# Side-chain edits to a helical minibinder against a bacterial 4Fe-4S dicluster protein

The target was a bacterial 4Fe-4S dicluster domain-containing protein, with the sequence: MPQHIGVDHSLCTGCRECEVVCSLRHFGECNPDRSAIRVLRKESEGLAVPLPLVCQHCDQPACLEACPVEALSRSPETGRLTVDGSVCTGCGSCAEACPAGCLFMDGKDDIILCCDLCRGETWCVTLCHSGCLTLSDGLAETGEVRVQRLADIREAEFQRAVSAASGGK

The starting design was a minibinder of 65 residues: PSIYERMEEVQDEHIYENGEKLKRLLDEVINEKDEKRRQEILDEWRNIFFTEQTEAMLDFLRKVQ

Co-folded model of the target and the binder:
């Protein structure tokens, strides 16, 4: 089973250095809009709860089946999800099919970005000062379980933000 | 928008003045095998990153007071 980036969002500070190093490593740009990992923040009435979203490399990826042009496949070398940029139209159907939305439109090209672990370098993990991001082997859980947990956290944080905006506690 | 939403916009829109230095440091550490030197390069990378983020945020906050 492929390795993945483990996320403990309770440790995330929202600094977004993972986005900068990811885009720098892959595109030579310090540009969060070109990162395959994105830190979602739900801001309402002074609450900021960061949630890093990154592909969890599901065993049976719904995103692969959702692609109308078959730009997504599994690498024969690693078993990880890959995107063929020459085929991809940037439509976003894969991101919509992902329960947590862990695939992202590139900010400059009409392609979808998916984490490839920097071919093992995982600089986002190395630079994460809080320990929120880890490199994990996936032996305990499938990617589907992990992505659903991210989706549940995302929904819970959205509900908290809505409550705070209405004058909650 | 809330002040926090505006702070997120600052992070999204920031253009890194030291982006070329951040790139050079990353290229250097990729090939560095000495752990002490590797940590020095990573510490410098983080220092530049957080300094630019802090200065961008302080500039924003000065404008909203």
């Amino acid at each position: 089973m492929p390795q993945h980036i483990g996320v403990d969002h309770s440790l995330c500070t929202g600094c977004r250095e993972c986005e900068v190093v990811c885009s720098l490593r892959h595109f030579g740009e310090c540009n969060p809009d070109r990162s395959a990992i994105r830190v979602l923040r739900k801001e309402s009435e002074g609450l900021a709860v960061p949630l890093p979203l990154v592909c969890q490399h599901c065993d049976q990826p719904a995103c692969l089946e959702a692609c109308p042009v078959e730009a997504l496949s599994r690498s024969p070398e690693t078993g990880r999800l890959t995107v063929d940029g020459s085929v991809c139209t940037g439509c976003g159907s894969c991101a919509e099919a992902c329960p947590a939305g862990c695939l992202f439109m590139d900010g400059k090209d009409d392609i979808i970005l998916c984490c490839d672990l920097c071919r093992g370098e995982t600089w986002c993990v190395t630079l994460c000062h809080s320990g929120c991001l880890t490199l994990s082997d996936g032996l305990a859980e499938t990617g589907e379980v992990r992505v659903q947990r991210l989706a549940d956290i995302r929904e819970a944080e959205f509900q908290r933000a809505v409550s705070a905006a209405s004058g909650g506690k | 928008p809330s002040i926090y939403e505006r702070m997120e916009e600052v992070q999204d829109e920031h253009i890194y003045e030291n982006g070329e230095k951040l790139k050079r440091l990353l290229d250097e550490v990729i090939n560095e095998k000495d752990e002490k030197r590797r940590q020095e390069i990573l510490d410098e990378w983080r220092n530049i990153f957080f300094t630019e983020q802090t200065e961008a945020m302080l500039d924003f906050l000065r404008k909203v007071q």

The binder laid two helices across the target. The first ran from the target's Glu43 and Arg41, past Arg16 and Cys30, to Trp123. The second covered the target's Glu17, Val20, Val21, Leu24 and Leu127. All structures and binding outcomes described here were computed, and none was measured. Each design was made from the best design so far and compared with it.

## The surface around target Val20

The first design had glutamine in place of Phe49, a second-helix residue that had rested against the target's Cys15, Glu17 and Val20. Predicted binding worsened greatly, and no reliable bound arrangement emerged. A polar amide was probably a poor cover for the nonpolar surface around Val20.

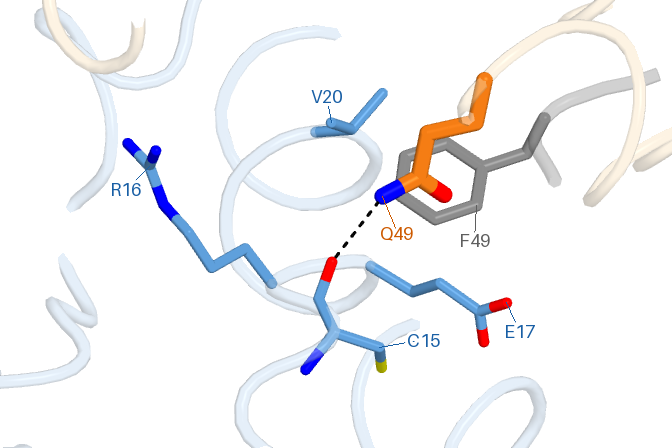
Glutamine in place of Phe49 near target Cys15, Glu17 and Val20, with the old side chain gray, the new one orange and target residues blue. Only one of the repeated predictions is pictured each time, with dashes for its possible hydrogen bonds; only those that persist from model to model count as bonds in the text.

Valine in place of Gly19 added a side chain where the first helix had only grazed the target's Cys30. The variant underperformed the starting design in predicted binding. Valine packed against Cys30, but the binder shifted, gaining salt bridges from its Glu55 to target Arg16 and Arg41 while its Tyr4 left target Glu43 and Gly46. There may have been too little room for a branched side chain.

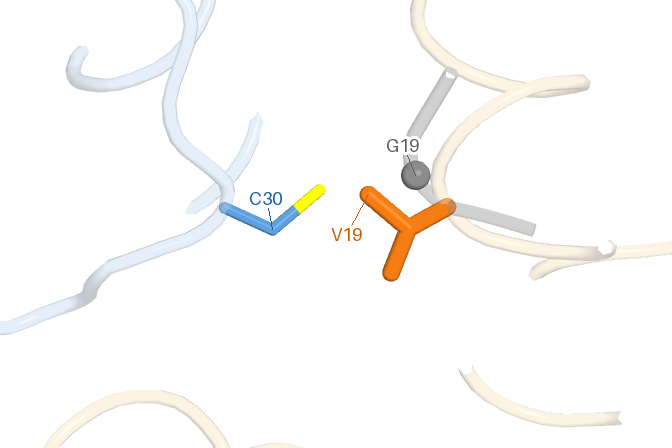
Valine in place of Gly19, with target Cys30.

Phenylalanine in place of Asp12, in the first helix, removed a salt bridge to the target's Arg16. This design was a stronger predicted binder and became the best design so far. The ring lay against target Arg16, Val20 and Pro32, while the binder's Glu8 took up a salt bridge with Arg16. The edit apparently covered more nonpolar surface without leaving the arginine unpaired.

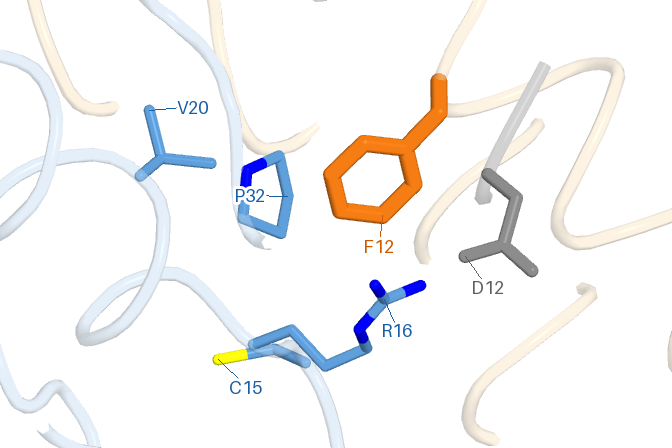
Phenylalanine in place of Asp12 near target Arg16, Val20 and Pro32, with the old binder laid onto the new pose.

Histidine in place of Arg46 altered a second-helix residue that had hydrogen-bonded to the backbone of target Thr126. The edit reduced predicted binding. Histidine bonded instead to target Glu17 and the backbone of Leu127, and the binder's Glu8 and Leu58 lost their packing on target Arg16 and Thr13. In this setting, the new bonds seemingly did not repay the losses.

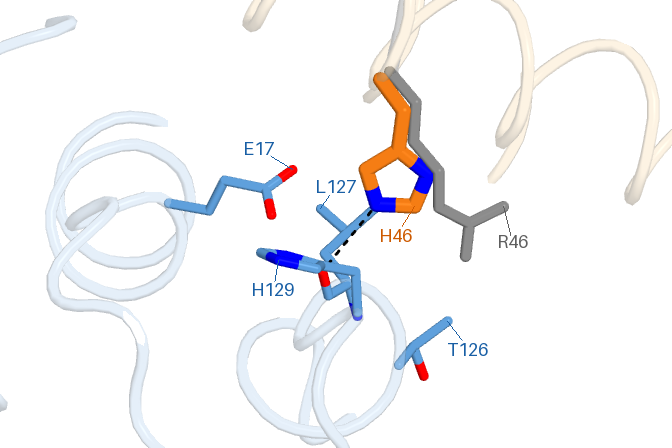
Histidine in place of Arg46, with target Glu17, Thr126, Leu127 and His129.

Valine in place of Leu22 shortened a first-helix side chain that had only brushed the target's Val20 and Leu24. The variant was predicted to perform far worse than the best design so far, and could not be placed with confidence. Such light contacts hardly explained this; valine branches next to the backbone and may have strained the helix or its local packing.

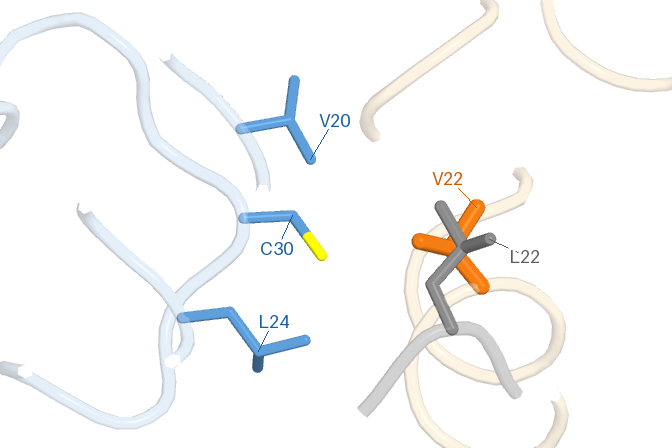
Valine in place of Leu22, with target Val20, Leu24 and Cys30.

## The second helix and the region of target Trp123

The next edit was isoleucine in place of Thr51, a second-helix residue with no persistent target contact. Modelled binding worsened. Isoleucine made no lasting contact either, but the binder's Glu8 lost its salt bridge to target Arg16 and approached the like-charged Glu43. Any effect was presumably indirect.

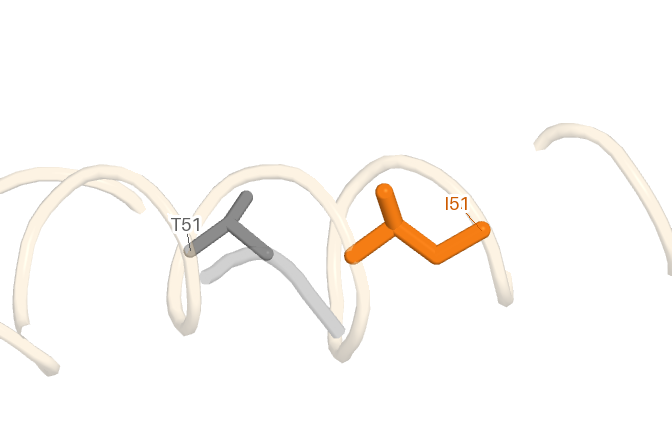
Isoleucine in place of Thr51, with no target residue close enough to be drawn.

Valine in place of Ile30 trimmed a methyl group from a residue that had leaned on the target's Arg25 and Trp123, late in the first helix. Predicted binding fell below that of the best design so far. Valine kept both partners, but the binder's Ile15 lost target Val20 and its Glu8 neared target Glu43. The smaller side chain may have seated the helix less well.

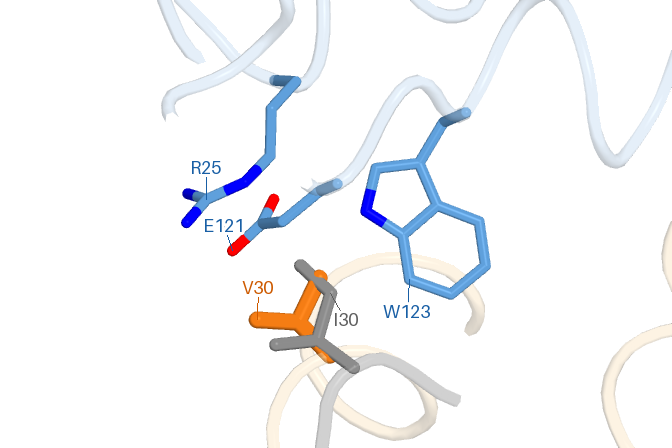
Valine in place of Ile30, with target Arg25, Glu121 and Trp123.

Leucine in place of Val29 enlarged the neighboring residue, which had also touched target Trp123. The result was a weaker predicted binder. Leucine still met Trp123, but the binder moved, its Tyr4 exchanging target Arg41 for Gly46 and its Phe12 leaving target Val20. The longer side chain probably pushed the helix out of position.

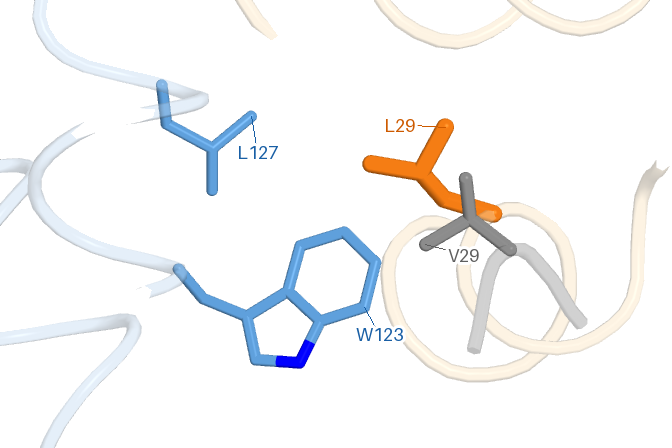
Leucine in place of Val29, with target Trp123 and Leu127.

Asparagine in place of Trp45 removed a second-helix ring that had hydrogen-bonded to target Glu17 and covered Val20, Val21, Leu24 and Leu127. The edit sharply reduced predicted binding and left no dependable model of the complex. A small polar residue presumably could not fill this broad hydrophobic patch.

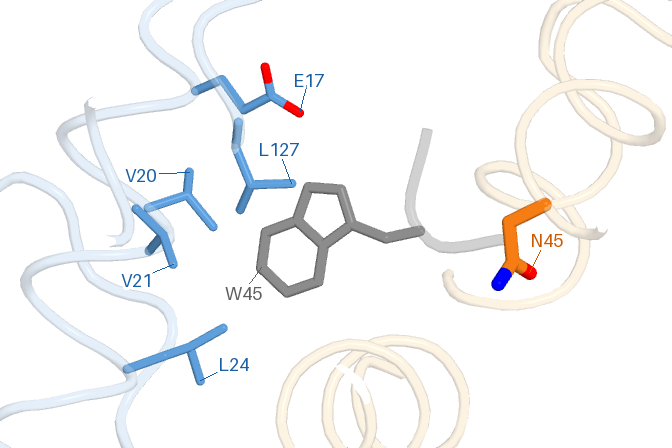
Asparagine in place of Trp45 near target Glu17, Val20, Val21, Leu24 and Leu127, with the variant laid onto the earlier design's pose.

One design combined histidine in place of Arg46 with methionine in place of Phe49. The arginine had bonded to the backbone of target Thr126, and the phenylalanine had touched Cys15, Glu17 and Val20. The pair performed better in prediction and was carried forward alongside Phe12. His46 bonded to the backbone of target Leu127, Met49 packed against Glu17 and Val20, and the binder's Gln11 and Lys23 gained bonds to the target backbone at Gly14 and Gly28. Histidine alone had been unfavorable, so the flexible, still nonpolar methionine may have helped, or the two may have cooperated; methionine was never tried alone.

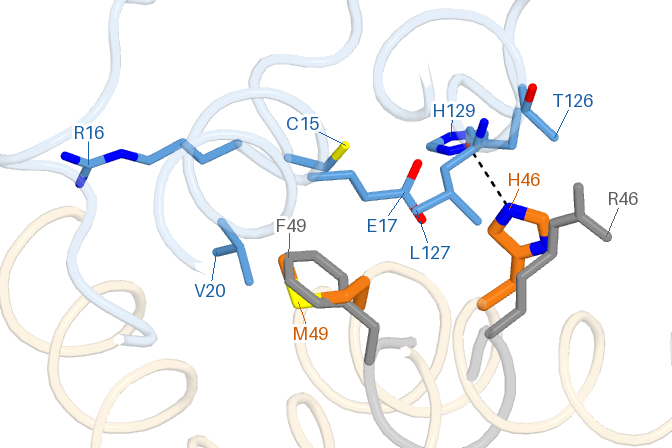
Histidine in place of Arg46 and methionine in place of Phe49, with target Cys15, Glu17, Val20, Thr126 and Leu127.

## The first helix beside target Leu24

Alanine in place of Leu22 cut back a residue in marginal contact with target Val20, Leu24 and Cys30. Predicted binding held, and leucine was retained. Alanine still skimmed Val20 and Leu24. Since alanine and leucine both favor helices, valine's earlier penalty more plausibly reflected its branching than its size.

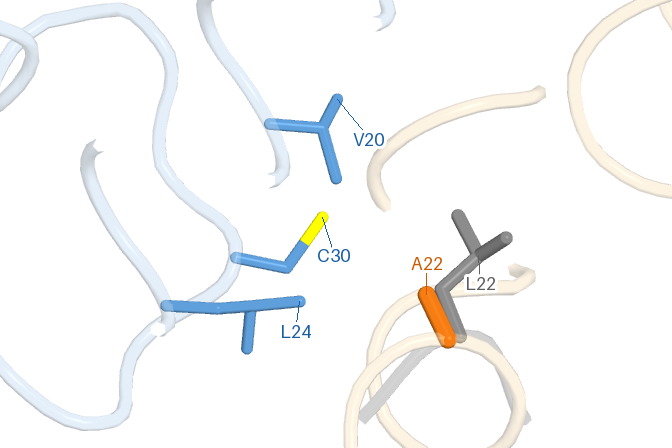
Alanine in place of Leu22, with target Val20, Leu24 and Cys30.

Leucine in place of Glu5 was paired with glutamate in place of Leu26. Glu5 had sat near the target's like-charged Glu43, and Leu26 against its Val21, Leu24 and Trp123. The variant fell far short of the best design so far in predicted binding, with no trustworthy pose. Burying a charge on that nonpolar patch was the likelier cause, although the edits were not separated.

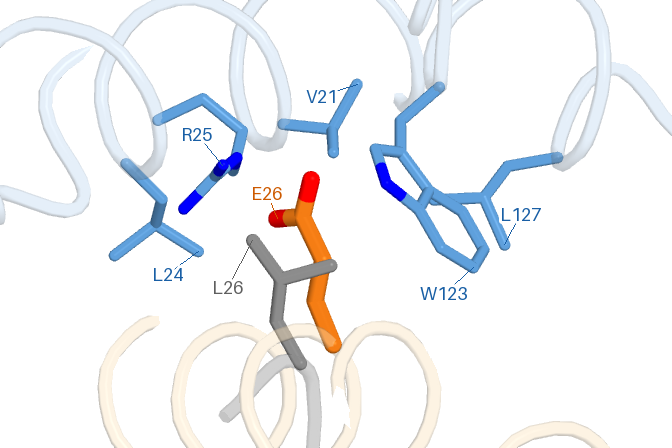
Glutamate in place of Leu26 near target Val21, Leu24 and Trp123, with the variant laid onto the earlier design's pose.

Tyrosine in place of Leu26 put an aromatic ring where leucine had met the same three target residues. This was a stronger predicted binder and became the best design so far. Tyrosine kept those contacts and reached target Arg25. An uncharged, largely nonpolar side chain plausibly suited the patch, though the added contact was not necessarily the source of the gain.

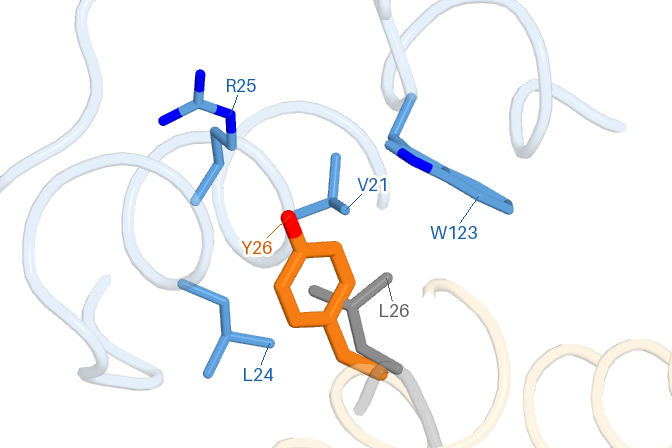
Tyrosine in place of Leu26, with target Val21, Leu24, Arg25 and Trp123.

## From the target's strands to Trp123

Phenylalanine in place of Tyr4, near the binder's amino terminus, removed a hydroxyl from a residue that had bonded to the backbone of target Gly46 and packed against Gly46 and Ala48. The edit left predicted binding essentially unaltered and was not kept. Phenylalanine touched target Glu43, Gly46, Leu47 and Ala48, so wider packing perhaps offset the missing bond.

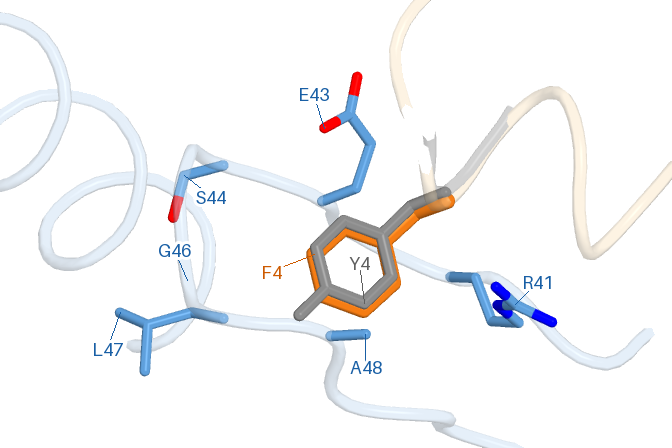
Phenylalanine in place of Tyr4, with target Glu43, Gly46, Leu47 and Ala48.

Valine in place of Ile15 and leucine in place of Phe50 shrank one residue in each helix. Ile15 had contacted target Arg16, Val20 and Pro32, and Phe50 had contacted His129. The design was predicted to perform far worse than the best design so far. Val15 only grazed target Val20 and Cys30, Leu50 had no stable partner, and the binder's Gln11 lost its bond to target Gly14. Both shorter residues probably left gaps, but their shares of the loss were unresolved.

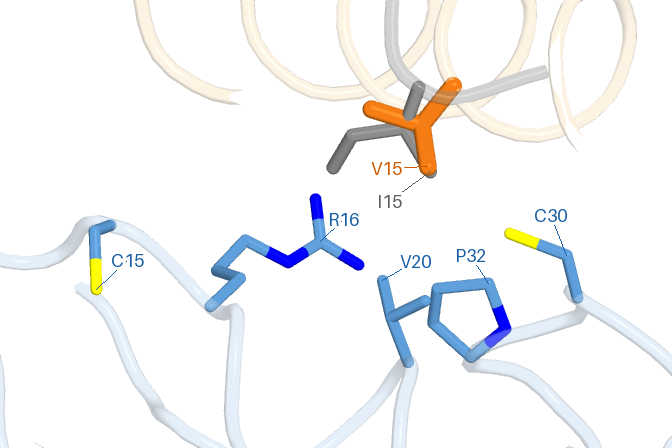
Valine in place of Ile15, with target Arg16, Val20, Cys30 and Pro32.

Tryptophan in place of Lys23 changed a first-helix residue that had rested on target Leu24. Computed binding worsened. Tryptophan also met only Leu24, while the binder's Phe50 gained a contact with target Thr13. The contacts did not explain the decline.

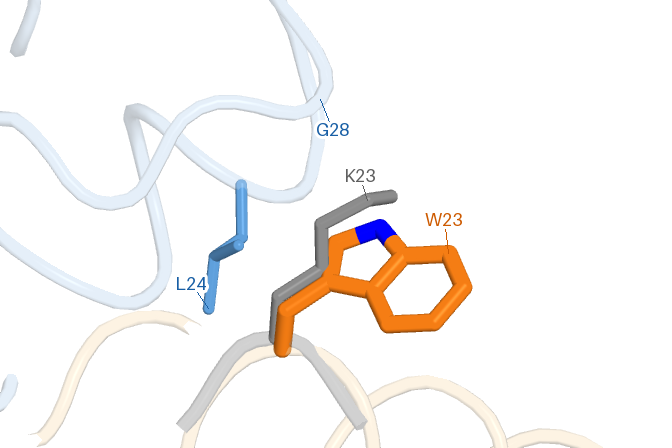
Tryptophan in place of Lys23, with target Leu24 and Gly28.

Methionine in place of Gln53 removed a second-helix amide that had bonded to the backbone of target Cys15. Predicted binding paralleled that of the best design so far, which was retained. Methionine found no steady partner, while the binder's Tyr4 and Glu8 gained contacts with target Lys42. The lost bond was apparently dispensable or compensated.

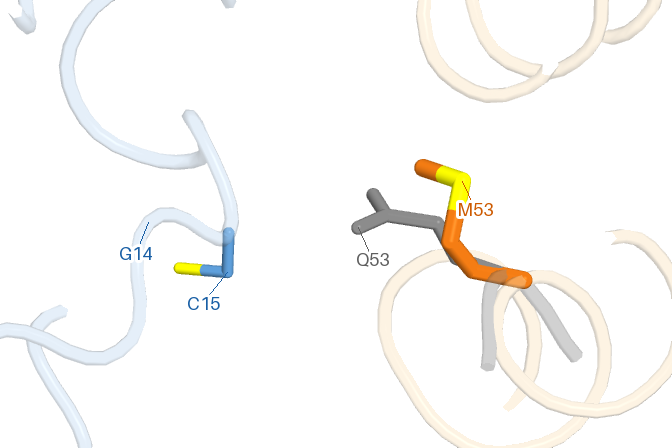
Methionine in place of Gln53, with target Gly14 and Cys15.

Proline in place of Glu8 was combined with aspartate in place of Val29. Glu8 had formed a salt bridge with target Arg16, and Val29 had packed against Trp123. The variant was a far weaker predicted binder, with no credible bound arrangement. Either edit could have been responsible, since proline disrupts helices and aspartate sets a charge against an aromatic face.

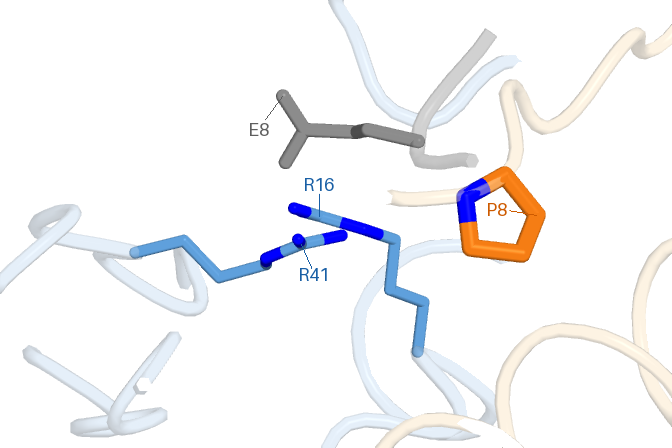
Proline in place of Glu8 near target Arg16 and Arg41, with the variant laid onto the earlier design's pose.

Valine in place of Tyr26 removed the ring that had spanned target Val21, Leu24, Arg25 and Trp123. Predicted binding stayed about the same, and tyrosine was retained. Valine touched only Val21 and Leu24, while the binder's Tyr4 and Glu8 gained target Lys42. Bulk therefore seemed unnecessary here, and the contacts did not explain tyrosine's advantage over leucine.

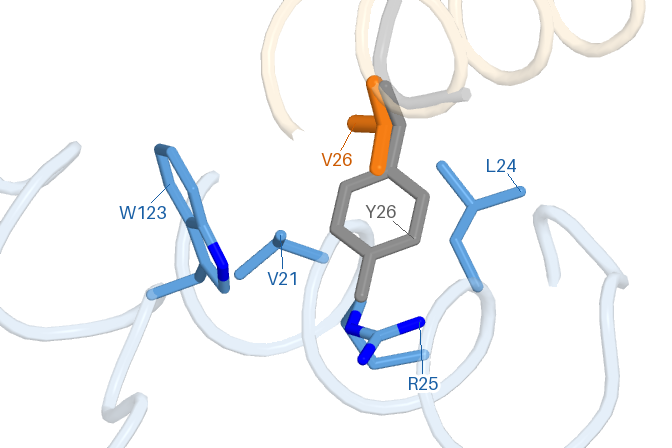
Valine in place of Tyr26, with target Val21, Leu24, Arg25 and Trp123.

## The interface as a whole

The best design overall carried Phe12, Tyr26, His46 and Met49. It was predicted to bind far better than the starting design, with a confidently modelled interface, and had the sequence: PSIYERMEEVQFEHIYENGEKLKRLYDEVINEKDEKRRQEILDEWHNIMFTEQTEAMLDFLRKVQ

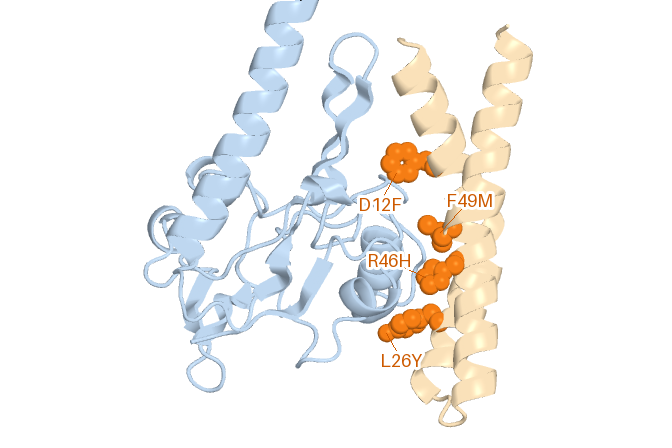
The final complex, with the target pale blue, the binder pale orange and the side chains that differ from the start as orange spheres.

The predictions favored hydrophobic cover over the target's Val20, Val21, Leu24 and Leu127, supplied by tryptophan at binder position 45, a nonpolar residue at 49, and tyrosine or valine at 26. Methionine at 49 was favored together with histidine at 46. Around target Arg16 and Pro32, they favored phenylalanine at binder position 12, with Glu8 pairing with the arginine, and keeping Ile15 and Phe50 together. Against target Trp123, they preferred the original Val29 and Ile30 to even close relatives.

The binder's Tyr4 and Gln53 tolerated losing their hydrogen bonds to the target backbone, and position 22 accepted alanine. The predictions argued against valine at binder positions 19 and 22, tryptophan at 23, isoleucine at 51 and polar amides at 45 or 49. On the less certain evidence of paired edits, they also disfavored proline within the first helix and acidic residues facing the target's nonpolar surface.